Engineer: The target is the uncharacterized yeast protein YDL144C: MSRILVIGAGGVGVITALSLWLKKESDVSLVVRSDYDRVLKHGYTIESCDYGRLEGWRPHHIYSSVEDAASAADNQGYNYIVVTTKNIIDGPVNSRVSNIIRPVLEKNKELHGPQLTTHILLVQNGIDIEKEIWAEFPREQYRYTVLSGIQLIGSTKIGSGHISQVGQDHLSCGAFDPQDAAAIQAANDFVRMYSNEGQNFVEFDPRVRYSRWKKLLYNAAINTSTALVGLDVPRCLEFGVNKKSTEIEVFHPAMREIIAIAASEGIIIEEEFITMFTEITRKKVFKPSMCVDCEKGQLMELEVILGNPIRIAKRNGVATPTLSILYNLLVLVQAKLKERKGLLKFDEKTATLVDE

The starting nanobody is: EVQLVESGGGLVKPGGSLRLSCAASGFTFSDYAAAWFRQAPGKEREFVSAISSGGRTVYADSVKGRFTISRDNAKNSLYLQMNSLRAEDTAVYYCAAKTPKPYKWGQYDYWGQGTLVTVSS

Here is the predicted structure of the unmutated complex.
Amino acid sequence: MSRILVIGAGGVGVITALSLWLKKESDVSLVVRSDYDRVLKHGYTIESCDYGRLEGWRPHHIYSSVEDAASAADNQGYNYIVVTTKNIIDGPVNSRVSNIIRPVLEKNKELHGPQLTTHILLVQNGIDIEKEIWAEFPREQYRYTVLSGIQLIGSTKIGSGHISQVGQDHLSCGAFDPQDAAAIQAANDFVRMYSNEGQNFVEFDPRVRYSRWKKLLYNAAINTSTALVGLDVPRCLEFGVNKKSTEIEVFHPAMREIIAIAASEGIIIEEEFITMFTEITRKKVFKPSMCVDCEKGQLMELEVILGNPIRIAKRNGVATPTLSILYNLLVLVQAKLKERKGLLKFDEKTATLVDE
Amino acid sequence: EVQLVESGGGLVKPGGSLRLSCAASGFTFSDYAAAWFRQAPGKEREFVSAISSGGRTVYADSVKGRFTISRDNAKNSLYLQMNSLRAEDTAVYYCAAKTPKPYKWGQYDYWGQGTLVTVSS
């Protein structure tokens, strides 16, 4: 029975833990930070379009921190670390994925040395998210694989210990390194452990980088635009000049720039996906995840969705006029969010940042 | 030995046309994505166009509609047809190919020496 640690107890993380728990093939642990005491006493209330309504639900184990999960007296080593947290690389240093997972990797190595290979599944948005892991954990010192989880799900934490899932769970799981047989096997095993016989849609992804660049068309053009203006997708499209300017002058140019950047990295994405991603939420009155994060006062995944592709574009000589405007305006929105959280201070007497 | 050798560069007047060729040897070219990049004097290298092993194409906005990338896998060759040339197209043009090496995902591994294109009156 695989021992799985899910890190992140937002809408995605809780549903991930629930799906694994329902399959009854895994020992499921969940790191629950701010809601720990509430969930310990009362469990989760879950309203899921896939899995039904649950009251008082807990996975097999809950912890208030990753450190506590790693230090638990009954910890026999985790086979999988599933990271569902937002990847805010411009945020606090302790929010970096390498720092988050380090206690578990160190404990697994202490317990098993080279006999346990740790499978790190990144269920996070963006591109180049795996590079930090490879840089921080040299293969001569650590036994691990890095897996990609692309999850298309409409799941939100709507209150302490309360999860609402209104969008069906679709997971694509694969190896970042397509030549790593252990990673490919681990991804296929995870697909099997996560699948719940028609209640969700789970598949192995043989082309992880292609899939992430493809999804980035939506994230870099639509998530970003909706977050800037605080509107759902149908409103963004209907409010445009002549009901056309948003898609013609913002969404499509941003998506074309992403396609060119991907091509400069050797990844060819079909132009018909521009139309497909523009249309899939045209009639669905909801706000994409970045817009929701911004409205909740949470930091955005700005660097992995826009910053990383723009840096690649600069290296490869790809023009990004649309993406650069979106990015620079969102940097200001992110700074506003940081200021509200006390992570950034502005001295109004001098009109300058404090500690600059 | 892996080699990419560009040819077809030269001097051309604005509005003119030029066809670049890239001959590949030492590997199975048909399995690889291929691309053209260019670098003007004193400027950084910039992406021009790419073609997948299956023939799908992508163009930088600055050249779309004027340049056509193509490949002939039987001849292990990559081509760039450049029409309606402008002074800003003046650069050394490089052919590149991407290997399926996992630690070099998204990067072009093999590069030619370049061929100079000058667009001038």
């Amino acid at each position: 029975m695989s021992r799985i640690l899910v890190i992140g107890a937002g809408g995605v993380g809780v549903i991930t833990a629930l799906s694994l728990w329902l399959k009854k093939e895994s020992d499921v642990s969940l790191v629950v930070r701010s809601d720990y005491d509430r969930v310990l006493k009362h469990g989760y209330t879950i309203e899921s379009c896939d899995y039904g309504r649950l009251e008082g639900w807990r996975p097999h184990h809950i912890y208030s921190s990753v450190e506590d999960a790693a230090s638990a007296a009954d910890n026999q080593g985790y086979n999988y670390i599933v990271v569902t947290t937002k990847n805010i690389i411009d945020g606090p240093v302790n929010s970096r994925v390498s720092n988050i997972i380090r206690p578990v990797l160190e404990k697994n190595k202490e317990l098993h040395g080279p006999q346990l290979t740790t499978h790190i599944l990144l269920v996070q948005n963006g591109i180049d998210i795996e590079k930090e892991i490879w840089a921080e954990f040299p293969r001569e010192q650590y036994r691990y694989t890095v897996l990609s989880g692309i999850q298309l799900i409409g799941s939100t934490k709507i209150g302490s210990g309360h999860i609402s899932q209104v969008g069906q769970d679709h997971l694509s799981c694969g190896a970042f390194d397509p030549q790593d047989a252990a990673a490919i096997q681990a991804a296929n095993d995870f697909v099997r452990m996560y699948s719940n016989e028609g209640q969700n849609f789970v598949e192995f992804d043989p082309r992880v980088r292609y899939s992430r660049w493809k999804k980035l068309l939506y994230n870099a053009a639509i998530n970003t635009s909706t977050a800037l203006v605080g509107l759902d997708v149908p409103r963004c499209l209907e409010f445009g000049v002549n009901k056309k300017s948003t898609e013609i002058e913002v969404f499509h140019p941003a998506m074309r720039e992403i396609i060119a950047i991907a091509a400069s990295e050797g990844i060819i994405i079909e132009e018909e996906f521009i139309t497909m991603f523009t249309e899939i939420t045209r009639k669905k009155v909801f706000k994409p995840s970045m817009c929701v994060d911004c409205e909740k006062g949470q930091l955005m995944e700005l660097e992995v969705i826009l910053g990383n592709p723009i840096r690649i574009a600069k290296r490869n000589g790809v023009a990004t006029p649309t993406l650069s405007i979106l990015y620079n305006l969102l940097v200001l929105v992110q700074a506003k969010l940081k200021e509200r959280k006390g992570l950034l201070k502005f001295d109004e007497k001098t009109a300058t940042l404090v500690d600059e | 030995e892996v080699q990419l050798v560009e040819s077809g560069g030269g001097l051309v007047k604005p509005g003119g046309s030029l066809r670049l060729s890239c001959a590949a040897s030492g590997f199975t070219f048909s399995d690889y994505a291929a691309a053209w990049f260019r670098q003007a004097p004193g400027k950084e290298r910039e992406f021009v166009s790419a073609i997948s092993s299956g023939g799908r194409t992508v163009y930088a906005d600055s050249v779309k509609g004027r340049f056509t990338i193509s490949r002939d896998n039987a001849k292990n060759s990559l081509y760039l047809q450049m029409n309606s040339l402008r002074a800003e197209d003046t650069a050394v043009y490089y052919c590149a190919a991407k290997t399926p090496k996992p630690y070099k995902w998204g990067q072009y591994d093999y590069w030619g020496q370049g061929t100079l294109v000058t667009v001038s009156s």

How does it sit?

Analyst: Every structure and outcome here is a model's prediction, plausible but unverified by measurement. Numbering is sequential along each chain, not by antibody convention.

The binder's framework residues Phe37, Phe47 and Val58 lie against the target helix spanning Ile259 to Ser264, and its Lys64 forms a salt bridge with target Glu271. In CDR2, Ser52 meets target Ile268. CDR3 reaches target Gly266, Pro178 and Gln179.

Engineer: What happens with the binder edits Trp105 to Glu and Gly106 to Lys?

Analyst: Predicted binding is about the same, so neither stays. Both old residues only graze the target. Glu105 forms a salt bridge with target Lys131, and Lys106 with target Asp128, but the target's nearby Arg315 may repel the new lysine.

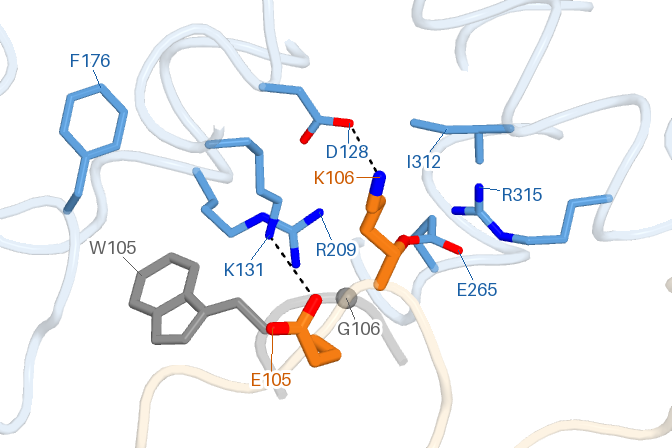
Trp105 to Glu and Gly106 to Lys, old side chains gray and new orange, with target residues including Asp128, Lys131 and Arg315 in blue. Throughout, dashed lines are the polar contacts of just the one model drawn; only those that persist from model to model count as bonds in the text.

Engineer: And Gly106 to Arg?

Analyst: It is an equivalent predicted binder, and the starting design stands. Despite its length, arginine only brushes target Arg209 and Glu265, as glycine does.

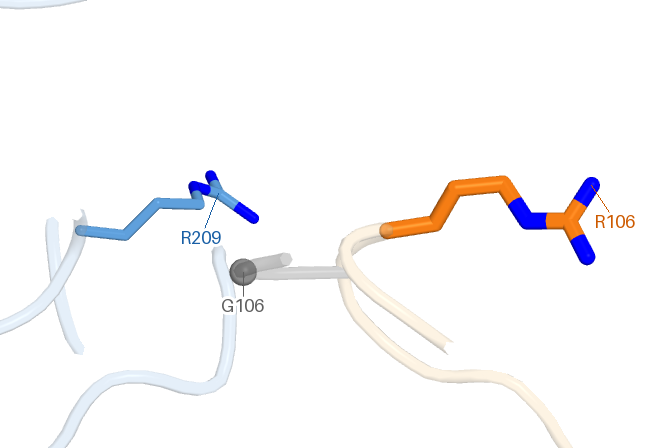
Gly106 to Arg near target Arg209, with the old binder overlaid on the new pose.

Engineer: What about Ala35 to Ser with Pro102 to Thr?

Analyst: That is a far better predicted binder and becomes the best design so far. Position 35 in CDR1 has no stable contact either way. Thr102 keeps target Gln179 but leaves Pro178, while binder Tyr103 settles against target Glu130, Phe176 and Asp177. Removing proline may let CDR3 rearrange, though neither edit is isolated.

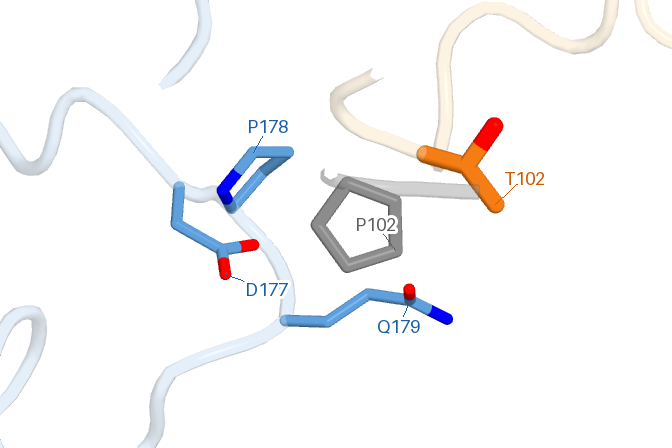
Pro102 to Thr beside target Asp177, Pro178 and Gln179.

Engineer: How does Trp105 to Thr fare?

Analyst: The predicted binding is little changed, so tryptophan stays. Its ring now rests on target Lys131 and Trp134. Threonine trades the Trp134 contact for a hydrogen bond to Lys131, and binder Tyr103 loses some packing.

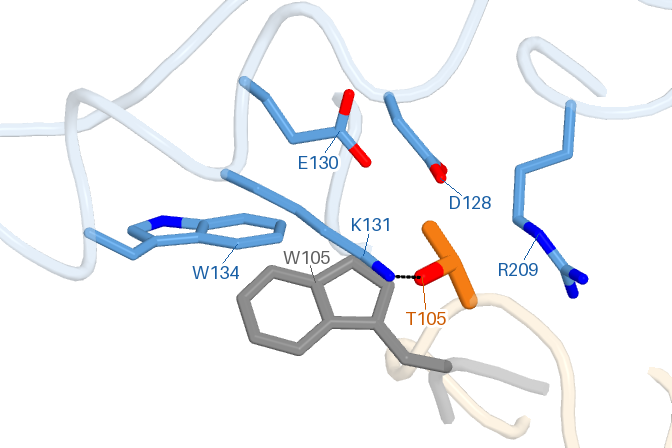
Trp105 to Thr with target Lys131 and Trp134.

Engineer: And Tyr108 to Trp, in CDR3?

Analyst: This gives a comparable predicted binder and is not kept. Tyrosine hydrogen-bonds to the backbone of target Ala263 and Gly266; tryptophan bonds to that of Ser264 and packs there too. Binder Tyr103 loses target Glu130 and Phe176.

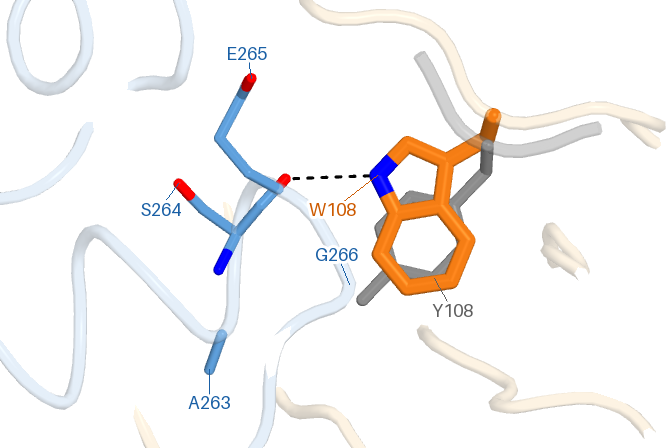
Tyr108 to Trp along target Ala263 to Gly266.

Engineer: What if Ala33 to Val, Ala34 to Met and Tyr108 to Trp come together?

Analyst: They make a much better predicted binder, and all three carry forward. In CDR1, Ala33 hardly reaches target Gly266, whereas valine's branched, nonpolar side chain sits against both Gly266 and Ile268. Binder Met34 makes no lasting contact, and Trp108 repeats its previous contacts. Since Trp108 alone changes little, the CDR1 pair probably matters, perhaps together with it.

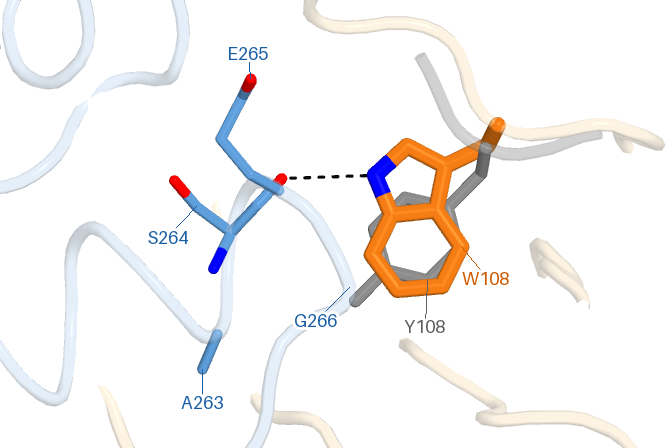
Tyr108 to Trp with target Ser264, Glu265 and Gly266.

Engineer: What does Lys98 to Tyr do?

Analyst: It yields a poorer predicted binder, so this CDR3 lysine stays. Lysine hydrogen-bonds to the backbone of target Glu265, despite lying near positive Arg209. Tyrosine bonds to Arg209 instead, but binder Tyr103 loses its packing against target Glu130, Trp134 and Arg209, which may outweigh the relief from repulsion.

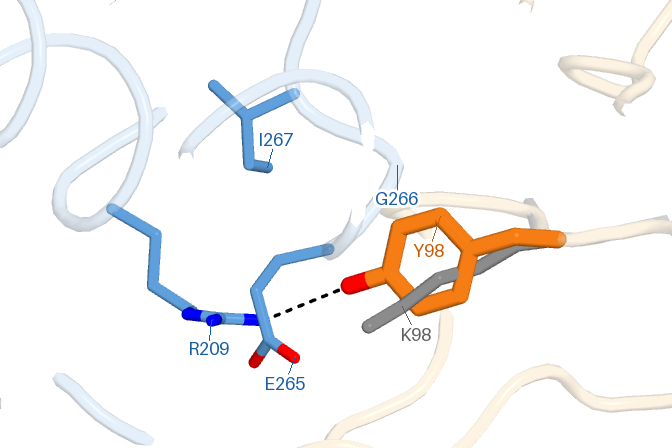
Lys98 to Tyr with target Arg209, Glu265 and Gly266.

Engineer: How about Asp31 to Ser, Ala60 to Val and Thr99 to Asn?

Analyst: The design is no better or poorer as a predicted binder, and the edits are dropped. These positions, in CDR1, the framework and CDR3 respectively, lack stable target contacts before and after.

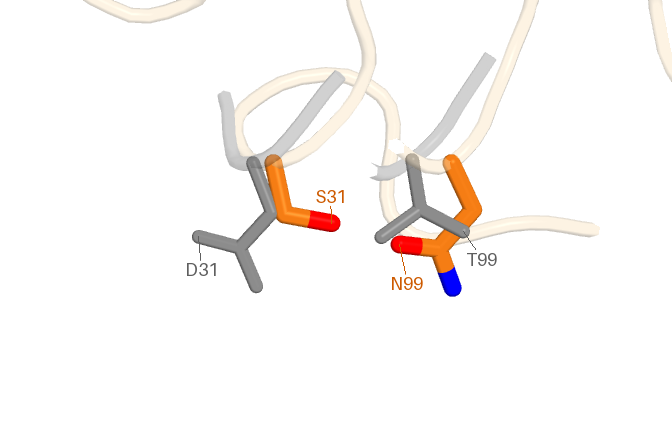
Asp31 to Ser and Thr99 to Asn, with no target residue close enough to draw.

Engineer: And Thr99 to Asn with Gly106 to His?

Analyst: Predicted binding stays level, so neither is adopted. Position 99 remains out of contact. Gly106 offers just a backbone hydrogen bond to target Glu265; histidine adds bonds to target Asp128, Glu265 and Arg315 and leans on Ile312. The contacts don't explain the lack of gain.

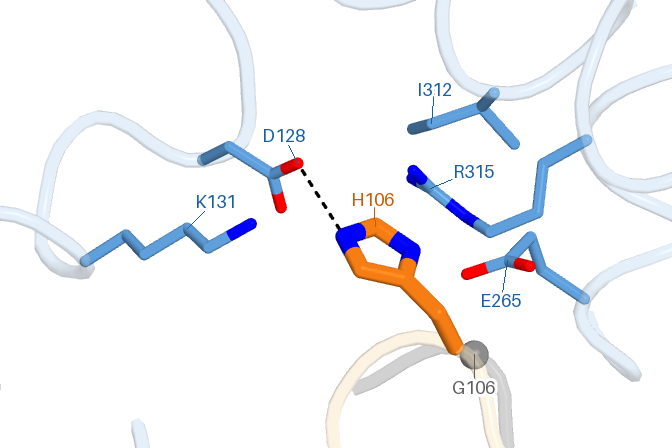
Gly106 to His among target Asp128, Glu265, Ile312 and Arg315.

Engineer: What about Ser35 to Ala with Gly106 to His?

Analyst: This round gives a slightly better predicted binder, now the best design so far. Position 35 still has no stable contact. Histidine, able to donate hydrogen bonds without a full charge, bonds to target Asp128 and Glu265 and lies against Ile312 and Arg315. Binder Trp105 also gains target Asp128. The small benefit cannot be assigned to either edit alone.

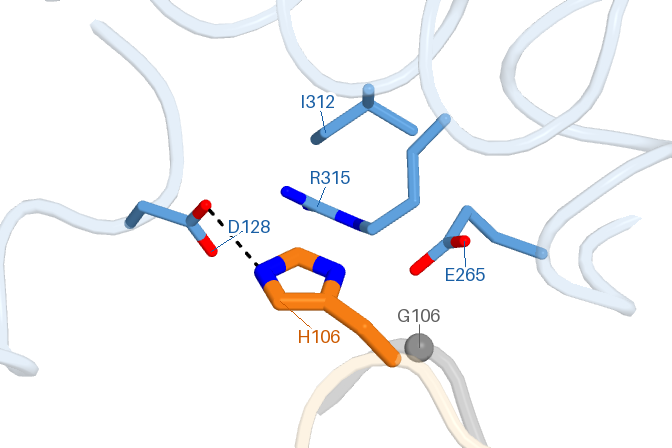
Gly106 to His with target Asp128, Glu265, Ile312 and Arg315.

Engineer: What follows from Val33 to Ala, Met34 to Ala and Thr99 to Asn?

Analyst: A poorer predicted binder results and is set aside. Ala33 loses valine's packing against target Gly266 and Ile268, while binder positions 34 and 99 stay off the interface. That loss is the likeliest cause, although Met34 could matter within the nanobody's fold.

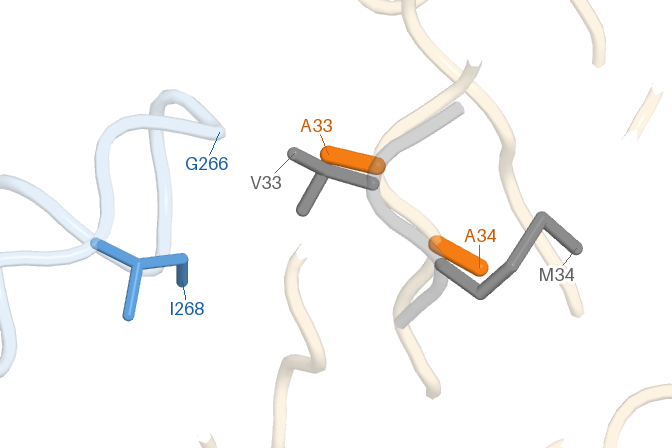
Val33 to Ala and Met34 to Ala with target Gly266 and Ile268.

Engineer: And His106 to Lys?

Analyst: That is a far poorer predicted binder, so histidine stays. Lysine forms a salt bridge with target Asp128 but loses the Glu265 hydrogen bond and approaches Arg209. Binder Tyr103 and Trp105 lose contacts too. Lysine and arginine are tolerated here in earlier rounds, so disruption of this particular loop arrangement seems likelier than charge alone.

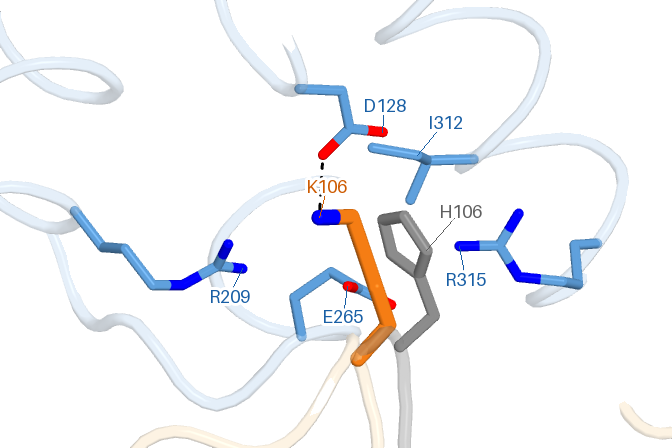
His106 to Lys with target Asp128, Arg209 and Glu265.

Engineer: How do Thr99 to Asn and His106 to Gly fare?

Analyst: As a predicted binder it is about equal, and neither edit is kept. Position 99 stays out of contact, and glycine only skims target Glu265, suggesting that histidine's contacts add little overall.

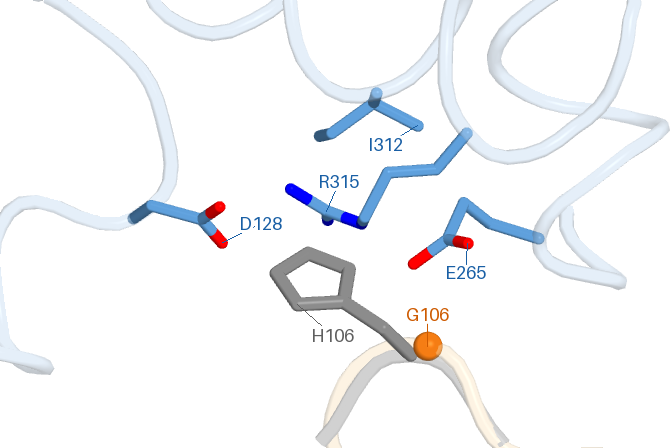
His106 to Gly with target Asp128, Glu265, Ile312 and Arg315.

Engineer: And Trp105 to Arg?

Analyst: It is a similar predicted binder, so tryptophan remains. The ring covers target Asp128, Glu130, Lys131 and Trp134, while arginine keeps only Lys131. New backbone hydrogen bonds from binder Thr102 and Lys104 to target Arg209 may compensate.

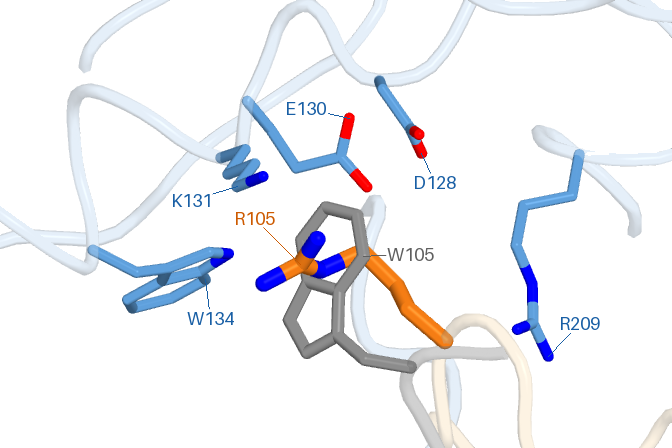
Trp105 to Arg with target Asp128, Glu130, Lys131, Trp134 and Arg209.

Engineer: Which design is best overall?

Analyst: The one from round ten, a far better predicted binder than the start, carrying Val33, Met34, Thr102, His106 and Trp108: EVQLVESGGGLVKPGGSLRLSCAASGFTFSDYVMAWFRQAPGKEREFVSAISSGGRTVYADSVKGRFTISRDNAKNSLYLQMNSLRAEDTAVYYCAAKTPKTYKWHQWDYWGQGTLVTVSS

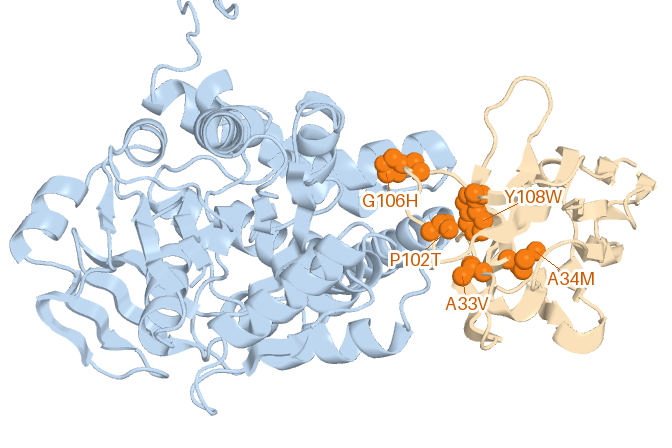
The final complex, target pale blue and binder pale orange, with side chains that differ from the start as orange spheres.

Engineer: What does this target want from a binder?

Analyst: The predictions favor nonpolar cover from target Ile259 to Ile268, supplied by binder Phe37, Phe47, Val58, an aromatic at 108, and Val33 accompanied by Met34. They also favor binder Tyr103 seated against target Trp134, Phe176 and Arg209, apparently helped by Thr102 and Lys98. Binder position 105 tolerates varied side chains, and 106 accepts histidine or glycine. In this arrangement, the predictions argue against tyrosine at 98, lysine at 106, and shrinking both 33 and 34 to alanine.